The target is a putative bacterial 3-methyladenine DNA glycosylase: MGRVLTKKFFDRSTIKVSKELLGKFLVRKDGRKTISATITEVEAYVGQRDLASHASRGKTERTKVMFGKPGQWYVYLIYGMYCCLNIVTEREEYPAAILIRGVEGISGPGRVCKYFKINKKLNEKQANKKTGLWIEDRGIKINPVRGKTSKTSAAPPARASNEVNPRSIKRGKRVGVDYAGAWKHKLWRFYL

The starting antibody Fv, numbered sequentially along each chain, is: VH: DVQLKQSGSSLVQPSQSLSVTCTVSGFSLTSSFIHWVRQSPGKGLEWLGVISPEGEGYYNAAFISRLSITKDNSKSQVFFKMNSLQARDTAIYYCARTQVYLSPNIAMEYWGQGTSVTVSS VL: DIQVTQTPSSLSASLGGKVTITCKTSQDIEDELAWYQHKPGKGPRLLIHYASILQPGIPSRFSGSGSGRDYSFSISNLEPEDIATYYCLQLYSRPTFGGGTKLEIK

Predicted starting complex, target first:
Amino acid sequence: MGRVLTKKFFDRSTIKVSKELLGKFLVRKDGRKTISATITEVEAYVGQRDLASHASRGKTERTKVMFGKPGQWYVYLIYGMYCCLNIVTEREEYPAAILIRGVEGISGPGRVCKYFKINKKLNEKQANKKTGLWIEDRGIKINPVRGKTSKTSAAPPARASNEVNPRSIKRGKRVGVDYAGAWKHKLWRFYL
Amino acid sequence: DVQLKQSGSSLVQPSQSLSVTCTVSGFSLTSSFIHWVRQSPGKGLEWLGVISPEGEGYYNAAFISRLSITKDNSKSQVFFKMNSLQARDTAIYYCARTQVYLSPNIAMEYWGQGTSVTVSS
Amino acid sequence: DIQVTQTPSSLSASLGGKVTITCKTSQDIEDELAWYQHKPGKGPRLLIHYASILQPGIPSRFSGSGSGRDYSFSISNLEPEDIATYYCLQLYSRPTFGGGTKLEIK
Repeated sequence: MGRVLTKKFFDRSTIKVSKELLGKFLVRKDGRKTISATITEVEAYVGQRDLASHASRGKTERTKVMFGKPGQWYVYLIYGMYCCLNIVTEREEYPAAILIRGVEGISGPGRVCKYFKINKKLNEKQANKKTGLWIEDRGIKINPVRGKTSKTSAAPPARASNEVNPRSIKRGKRVGVDYAGAWKHKLWRFYL
Repeated sequence: DVQLKQSGSSLVQPSQSLSVTCTVSGFSLTSSFIHWVRQSPGKGLEWLGVISPEGEGYYNAAFISRLSITKDNSKSQVFFKMNSLQARDTAIYYCARTQVYLSPNIAMEYWGQGTSVTVSS
Repeated sequence: DIQVTQTPSSLSASLGGKVTITCKTSQDIEDELAWYQHKPGKGPRLLIHYASILQPGIPSRFSGSGSGRDYSFSISNLEPEDIATYYCLQLYSRPTFGGGTKLEIK
């Protein structure tokens, strides 16, 4: 049914991966219990020049994972308490990652981590079933439309005999990066 | 312009509760952490807790049993409540802001004016 | 929790002089340390974040340095308005202030 996203999927442009993650399922298995939800909001952090990125200060014990293999989890705690889940993208030695900010029904990085029981033990682990935290493609279609839908615009044509309208990608500035100089203006937050 | 304005000073009887309201302007509570810090006479600054952008409270372990931080995003207000006050809780209480960060943890850059709290003897 | 030891607890120095305050932490905090100035009747003022980066509008006579578990803060060319209590704050974990350093001039 669902296809597990592997290293190959994440070894691509962070912006492309960010958009494609919308509609994919974040899946957590902890013992016999499995929970999943559709990813609805992400933020991209790309390269050392991105002043909003942890990597802009270079490779440290905390940030070294961003320079590592794509498809690894990067989990850190703000003030040791507020958990943020990121997935590493692009080639080794190029620091890039995507923050998962929301899933269906749950908004905010800390709430996502709380719901999926994510902690620092998952840091640097590969996103796969063995780790117990991974991402699946379950065939949900998402339109790559930019900007907001018009209030009076006609609905997209139905496909074949189906009346389902795919949701569209919206773009915005990343949250809480006012310190990042011109990089605070990048529209690298993608959401449904 | 970022501002944090606190409710006025209080005289509190021993074992009673303190409530302080921090009203913010120039930013959204949905994109910031609001911390609470106190300065007691003869003592230094002491971090008490924080409320996240999502409204989750995180507390100094020494205060977790008697401290509650909540907020109302639509009113731009953060509510600090501490129960069971004693003389040692006499202090100036501050609210302070940090933005939500994916860069290194950033210190509290904007502070309220402080609320002087005296626990009567 | 991370313990923070700030020394000295008080200082007396001459106008135009230089002072240095230190903070030691119980573990590596990866430069996630700030320095504050606190004057009676005012809220704390952030001077330096991330161990060494001056906040906008703070004079260059204020400086910070260090790494790992050992951090220093200095004020050069002391002025009368520098009379205050100074604090470090670690932010790597649950925020923890140092004990403070009361600075007197003359």

All structures and binding effects here are computed, not measured.

## Round 1: Three loops

Heavy-chain F33 rests against target I78, Y79 and Y82, L102 meets target Y45 and Y76, and I106's backbone hydrogen-bonds to target Y79, which light-chain S93 grazes. With heavy-chain F33D/L102M/I106R and light-chain S93G, does the binder hold on differently?

Yes, its predicted hold weakens. All three new heavy-chain residues only skim the target. Replacing a ring with a charge on a hydrophobic patch is one plausible cost.

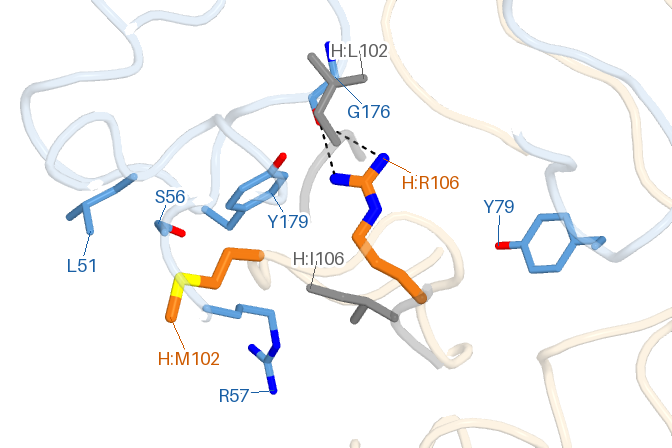
Heavy-chain L102M/I106R near target Y79 and Y179, with the old binder overlaid on the new pose, old side chains gray, new ones orange and target residues blue. Here and below, any dashes link polar atoms that lie close in one sampled model; the text counts only contacts that most of the models share.

## Round 2: CDR-H2 and CDR-H3

Heavy-chain E56 pairs with target K114, P104 grazes target H54, and N105 and I106 meet target Y79. Does E56L/P104A/N105D/I106S improve recognition?

Yes, predicted recognition improves, making this the running best. L56 trades its salt bridge for packing on target G110 and R111, while D105 forms one with target R57. S106 keeps the backbone bond and nestles against target Y79. Any of these could contribute.

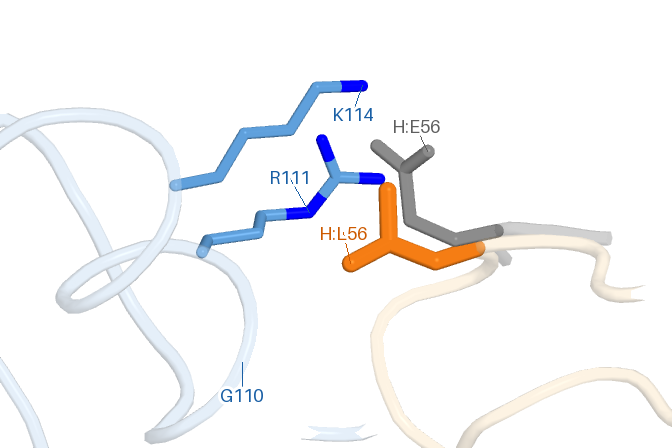
Heavy-chain E56L beside target G110, R111 and K114.

## Round 3: Position 54

Heavy-chain E54 hydrogen-bonds to target Y82 and the backbone of target G110 and R111. How would E54D change engagement?

It strengthens modelled engagement and is carried forward. D54 keeps those bonds, and heavy-chain F33 regains contact with target I78. The shorter acid may hold the same partners with less flexibility to lose.

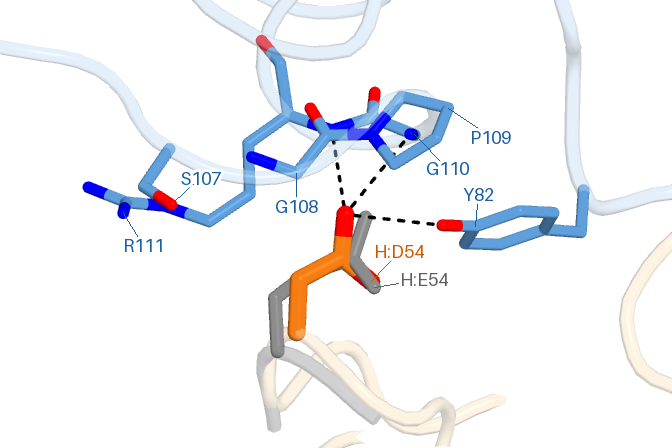
Heavy-chain E54D among target Y82, G110 and R111.

## Round 4: Aromatics and an arginine

Heavy-chain F33 covers target I78, Y79 and Y82, S103 brushes target H54 and R57, and light-chain R94 leans on target M81. What do heavy-chain F33W/S103Y and light-chain R94S do to binding strength?

Predicted strength stays about level, so the running best stands. W33 covers the same patch and Y103 reaches target S53, S56, R57 and Y179, but S94 leaves target M81. Gains and losses may cancel.

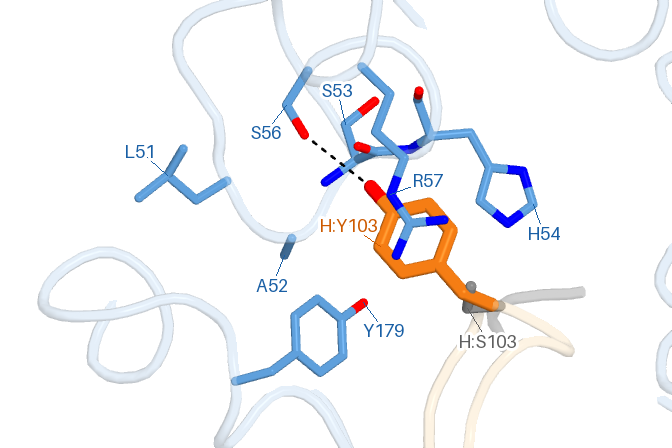
Heavy-chain S103Y near target S53, S56, R57 and Y179.

## Round 5: Position 98

Heavy-chain T98 lies just within reach of target Y79. If we swap in T98S, does the hold change?

Not really; the computed hold is similar, and T98 stays. Serine hydrogen-bonds to target Y79, but either small hydroxyl residue seems adequate.

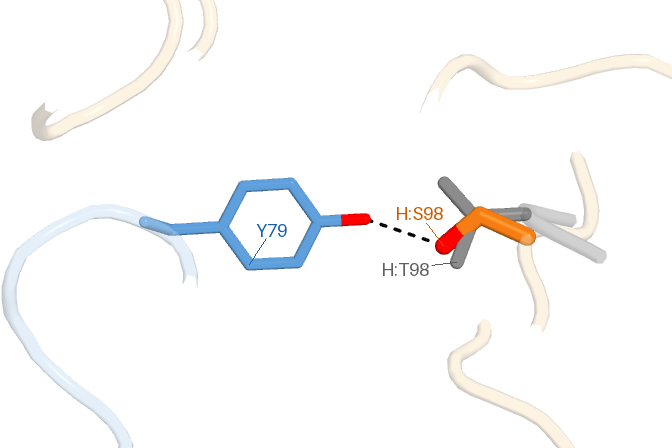
Heavy-chain T98S beside target Y79.

## Round 6: Position 102

Heavy-chain L102 touches target Y45 and bonds through its backbone to target H54. Does L102M improve recognition?

No; predicted recognition is essentially unaffected, and leucine remains. Methionine adds contact with target Y76, but the two hydrophobic side chains appear interchangeable in this loop.

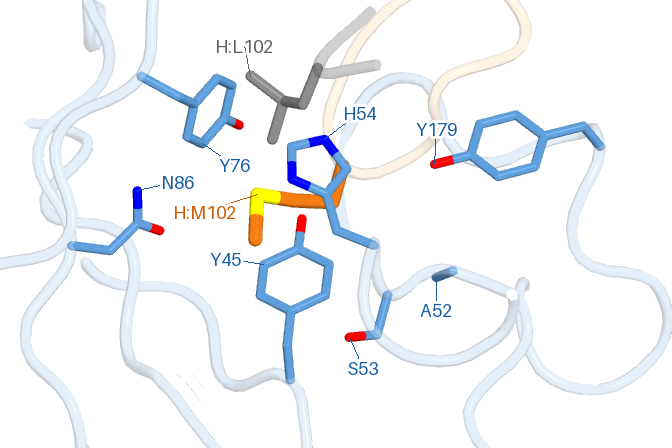
Heavy-chain L102M near target Y45, H54 and Y76.

## Round 7: Along CDR-H3

Heavy-chain L102 meets target Y45, A104 grazes target H54, and S106 sits against target Y79. How would L102G/A104I/S106Q change engagement?

Modelled engagement hardly moves, and the changes are dropped. G102 gives up its packing, I104 finds target R62, and Q106 retains the backbone bond to target Y79. The new packing may offset the loss.

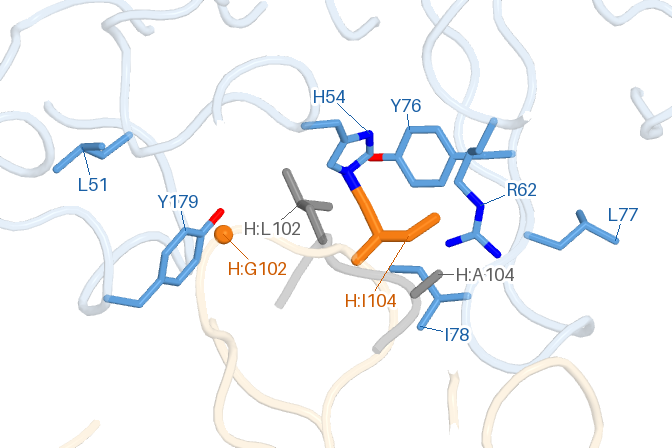
Heavy-chain L102G/A104I near target H54 and R62, with the old binder overlaid on the new pose.

## Round 8: Position 101

Heavy-chain Y101 hydrogen-bonds to target R101 and contacts target P109 and V175. What is the impact of Y101F?

Predicted binding strength is much the same, and tyrosine stays. Phenylalanine lies against target Y82, P109 and G176, suggesting that the hydroxyl is dispensable.

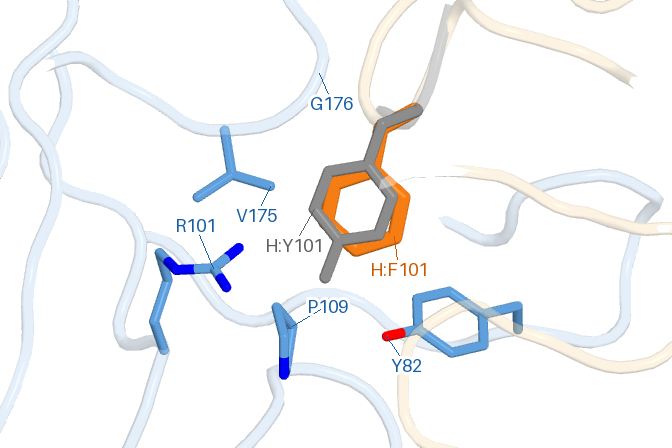
Heavy-chain Y101F among target Y82, R101, P109 and G176.

## Round 9: Positions 100, 102 and 106

Heavy-chain V100, L102 and S106 rest on target Y179, Y45 and Y79, respectively. With V100G/L102M/S106K, does the binder hold on differently?

Yes, it is predicted to hold better and becomes the running best. G100 bonds backbone to backbone with target G176, and M102 settles among target Y45, M66, Y74 and N86. K106 hydrogen-bonds to target Y76 and lies along I78 and Y79, despite the target's like-charged R62 nearby. Since L102M alone was neutral, glycine or lysine may help reseat the loop.

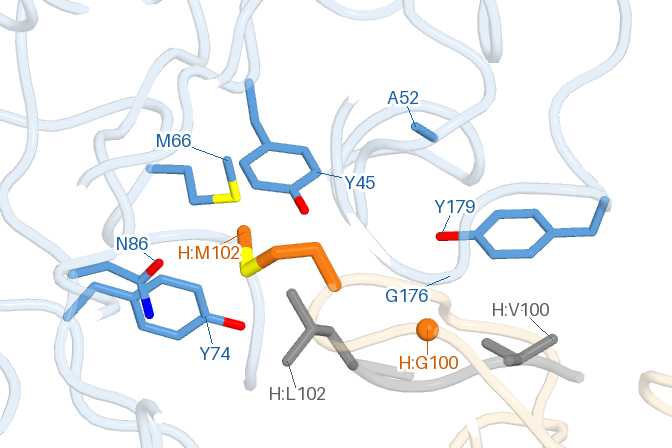
Heavy-chain V100G/L102M near target Y45, M66, Y74, N86 and G176.

## Round 10: Position 33

Heavy-chain F33 still covers target I78, Y79 and Y82. Does F33Y improve recognition?

No, predicted recognition worsens. Tyrosine keeps those partners, but heavy-chain Q99 loses target V177 and Y179, and heavy-chain Y101 loses target I78. With tryptophan tolerated in round 4's combination, size alone seems an unlikely cause; the hydroxyl may disturb CDR-H3.

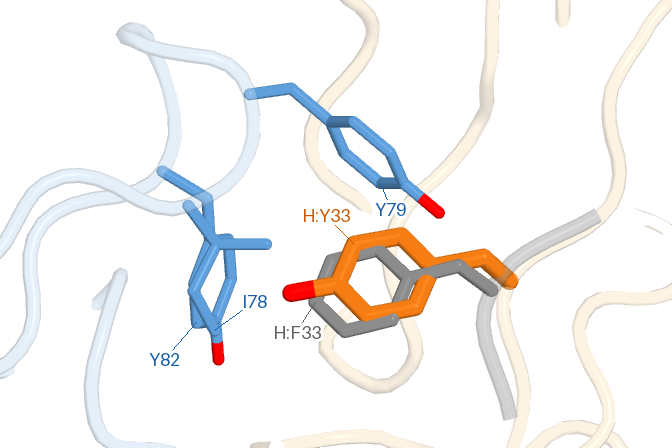
Heavy-chain F33Y against target I78, Y79 and Y82.

## Round 11: Positions 54, 58 and 103

Heavy-chain D54 bonds to target Y82, G110 and R111, Y58 rests on target M81 and Y82, and S103 touches target Y179. How would D54N/Y58Q/S103Y change engagement?

It weakens modelled engagement greatly. Q58 keeps its neighbors and Y103 meets target H54 and R62, but N54 loses its side-chain hydrogen bonds. A neutral amide probably suits these backbone NH groups less than a carboxylate does, though the changes are not separated.

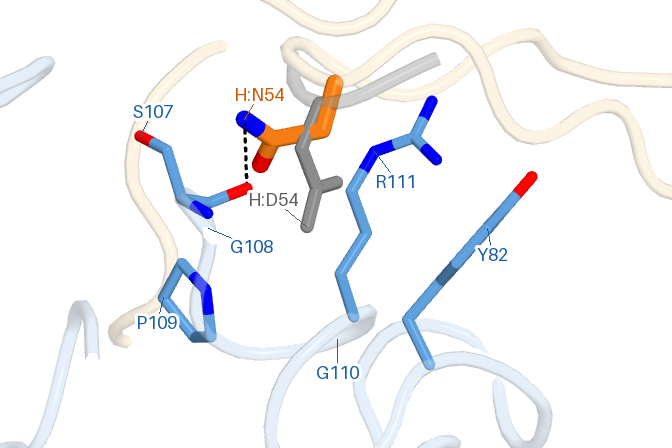
Heavy-chain D54N near target Y82, G110 and R111.

## Round 12: Both CDR3 loops

Heavy-chain T98 bonds to target Y79, Y101 nests among target Y82, C84, L99 and P109, S103 touches target Y179, and light-chain Y92 meets target R62. What do heavy-chain T98S/Y101F/S103G and light-chain Y92K do to binding strength?

The prediction is about unchanged, so none is kept. S98 and F101 largely preserve their roles. G103 bonds through its backbone to target H54 and Y179, perhaps offsetting K92's positive charge beside target R62.

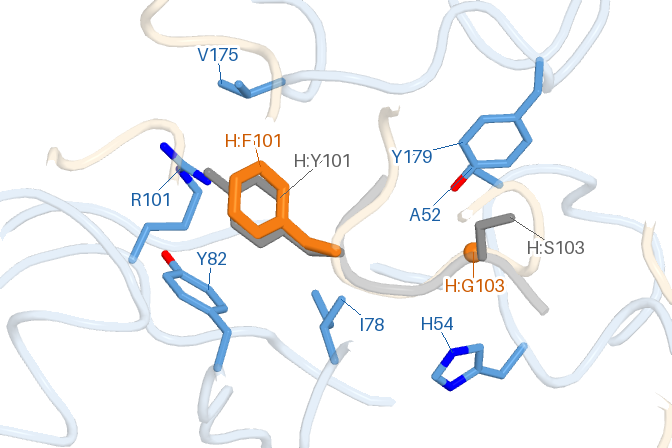
Heavy-chain Y101F/S103G near target H54, Y82 and Y179.

## Round 13: Positions 31, 102 and 94

Heavy-chain S31 skims target V175, M102 sits among target Y45, M66, Y74 and N86, and light-chain R94 meets target Y79 and M81. With heavy-chain S31M/M102N and light-chain R94F, does the hold change?

Yes, the predicted hold is far weaker. M31 gains packing and F94 keeps its contacts, but N102 retains only target Y45 while adding L99. Heavy-chain D54 also loses target Y82. Glycine was tolerated at 102 in an earlier loop, so burying a polar amide may matter beyond the lost packing.

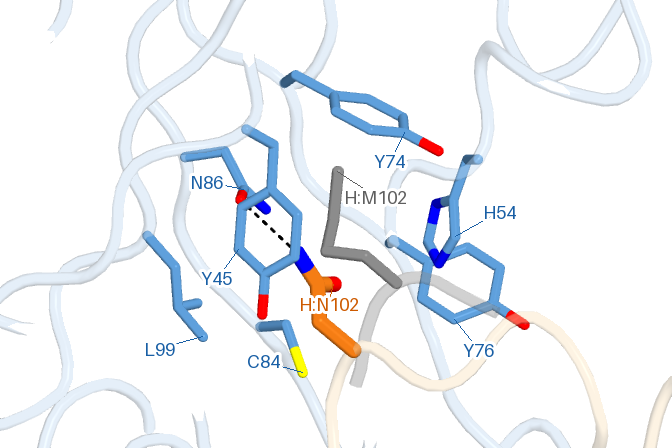
Heavy-chain M102N near target Y45, Y74, N86 and L99.

## Round 14: Around target Y79

Heavy-chain F33 and H35 and light-chain P95 surround target Y79, while heavy-chain Y101 meets target I78 and Y82. Do heavy-chain F33T/H35G/Y101F and light-chain P95V improve recognition?

No, computed recognition falls sharply. V95 still meets target Y79, but T33 scarcely does and G35 loses contact. Since Y101F was tolerated before, removing two rings from this cradle is the likelier cause.

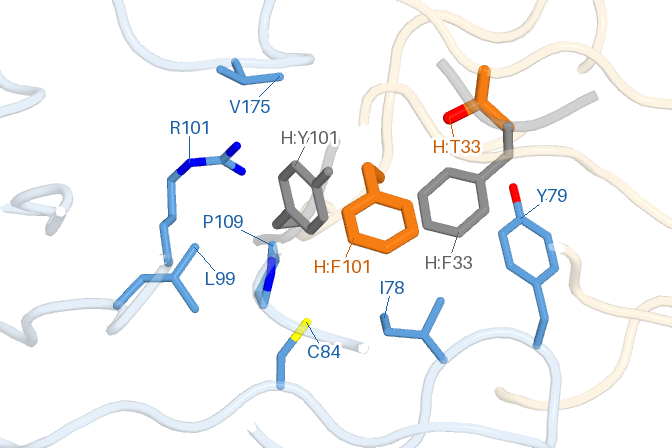
Heavy-chain F33T/Y101F near target I78, Y79 and P109.

## Round 15: Both CDR2 loops and CDR-H3

Heavy-chain D54 bonds to target Y82, G110 and R111, Y58 covers target M81 and Y82, S103 meets target Y179, and light-chain I53 grazes target R57. How would heavy-chain D54P/Y58R/S103T and light-chain I53P change engagement?

Predicted engagement drops steeply. R58 and T103 keep their neighbors, while P53 loses contact. P54 merely rests on target R111, and its lost hydrogen bonds again suggest that the acid matters.

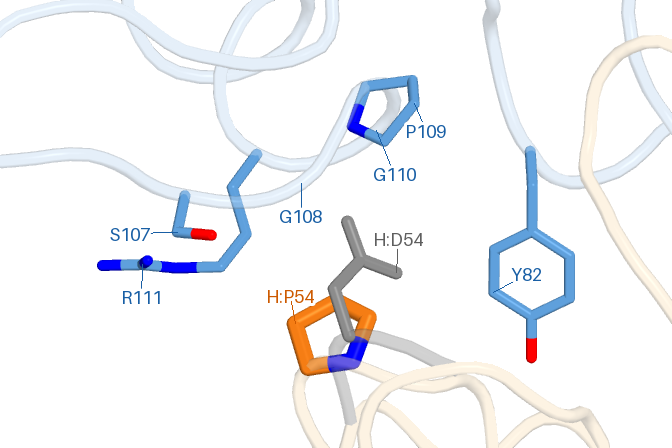
Heavy-chain D54P near target Y82, G110 and R111.

## Round 16: Position 58

Heavy-chain Y58 lies against target M81 and Y82. What is the impact of Y58F?

Expected binding strength is about the same, and tyrosine remains. Phenylalanine makes the same contacts, so the hydroxyl appears to add little.

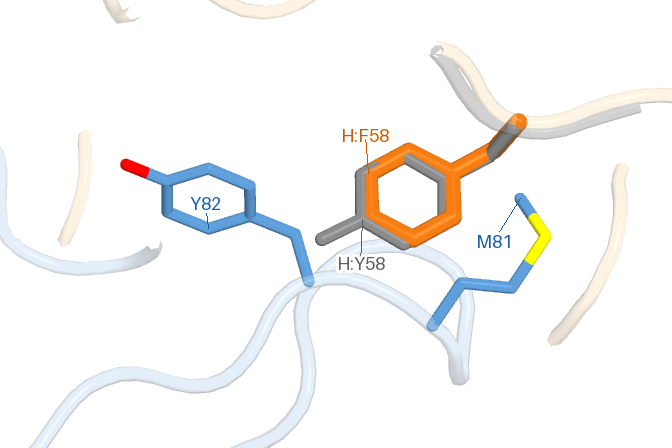
Heavy-chain Y58F beside target M81 and Y82.

## Round 17: Neighbors of target Y79

Heavy-chain F33, H35 and K106 and light-chain L91 all contact target Y79. With heavy-chain F33V/H35Y/K106I and light-chain L91M, does the binder hold on differently?

Yes, its modelled hold is far poorer. V33, Y35 and M91 still touch target Y79, but I106 hardly does. Hydrogen bonds from heavy-chain positions 35, 98, 99, 100 and 106 disappear, suggesting that greasy contact cannot replace this network.

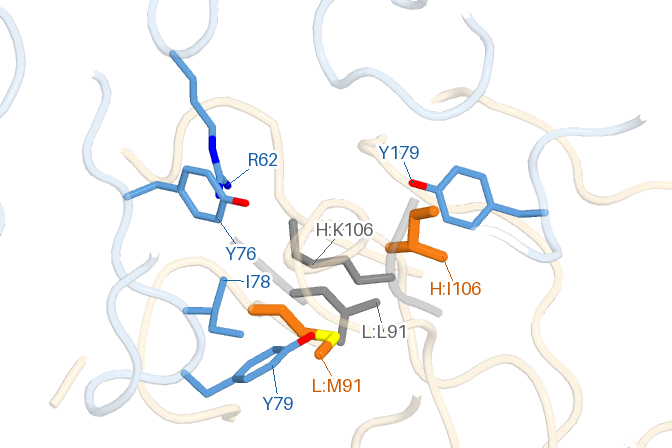
Heavy-chain K106I and light-chain L91M near target Y76, I78 and Y79.

## What the target favors

The best design comes from round 9 and is predicted to bind far better than the start. It carries heavy-chain E54D/E56L/V100G/L102M/P104A/N105D/I106K: VH: DVQLKQSGSSLVQPSQSLSVTCTVSGFSLTSSFIHWVRQSPGKGLEWLGVISPDGLGYYNAAFISRLSITKDNSKSQVFFKMNSLQARDTAIYYCARTQGYMSADKAMEYWGQGTSVTVSS VL: DIQVTQTPSSLSASLGGKVTITCKTSQDIEDELAWYQHKPGKGPRLLIHYASILQPGIPSRFSGSGSGRDYSFSISNLEPEDIATYYCLQLYSRPTFGGGTKLEIK

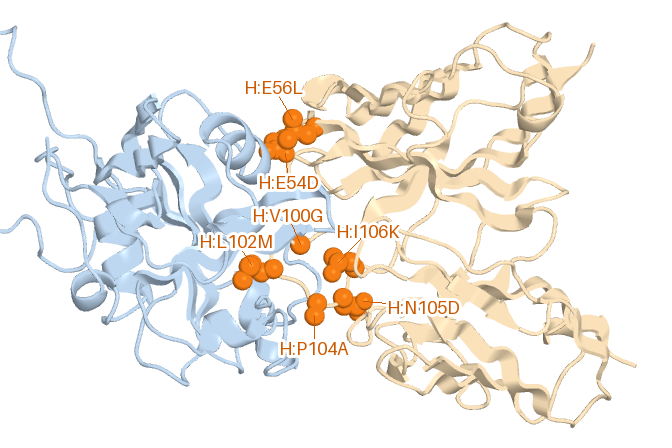
The final complex, with the target pale blue, the binder pale orange and side chains that differ from the start as orange spheres.

The predictions favor a close fit around target I78, Y79, M81 and Y82, with phenylalanine at heavy-chain 33, histidine at 35, a small hydroxyl residue at 98 and an aromatic ring at 58. At heavy-chain 54 they favor a short acid facing target Y82 and the G110–R111 backbone.

In CDR-H3, either tyrosine or phenylalanine suits 101. Glycine at 100, methionine at 102 and lysine at 106 are favored as a set. Leucine at heavy-chain 56 and aspartate at 105, opposite target R57, likewise earn only shared credit.

The predictions discourage tyrosine at heavy-chain 33 and combinations that shrink that residue, replace H35, remove the acid at 54 or put asparagine at 102. Extra contacts alone often bring no predicted gain.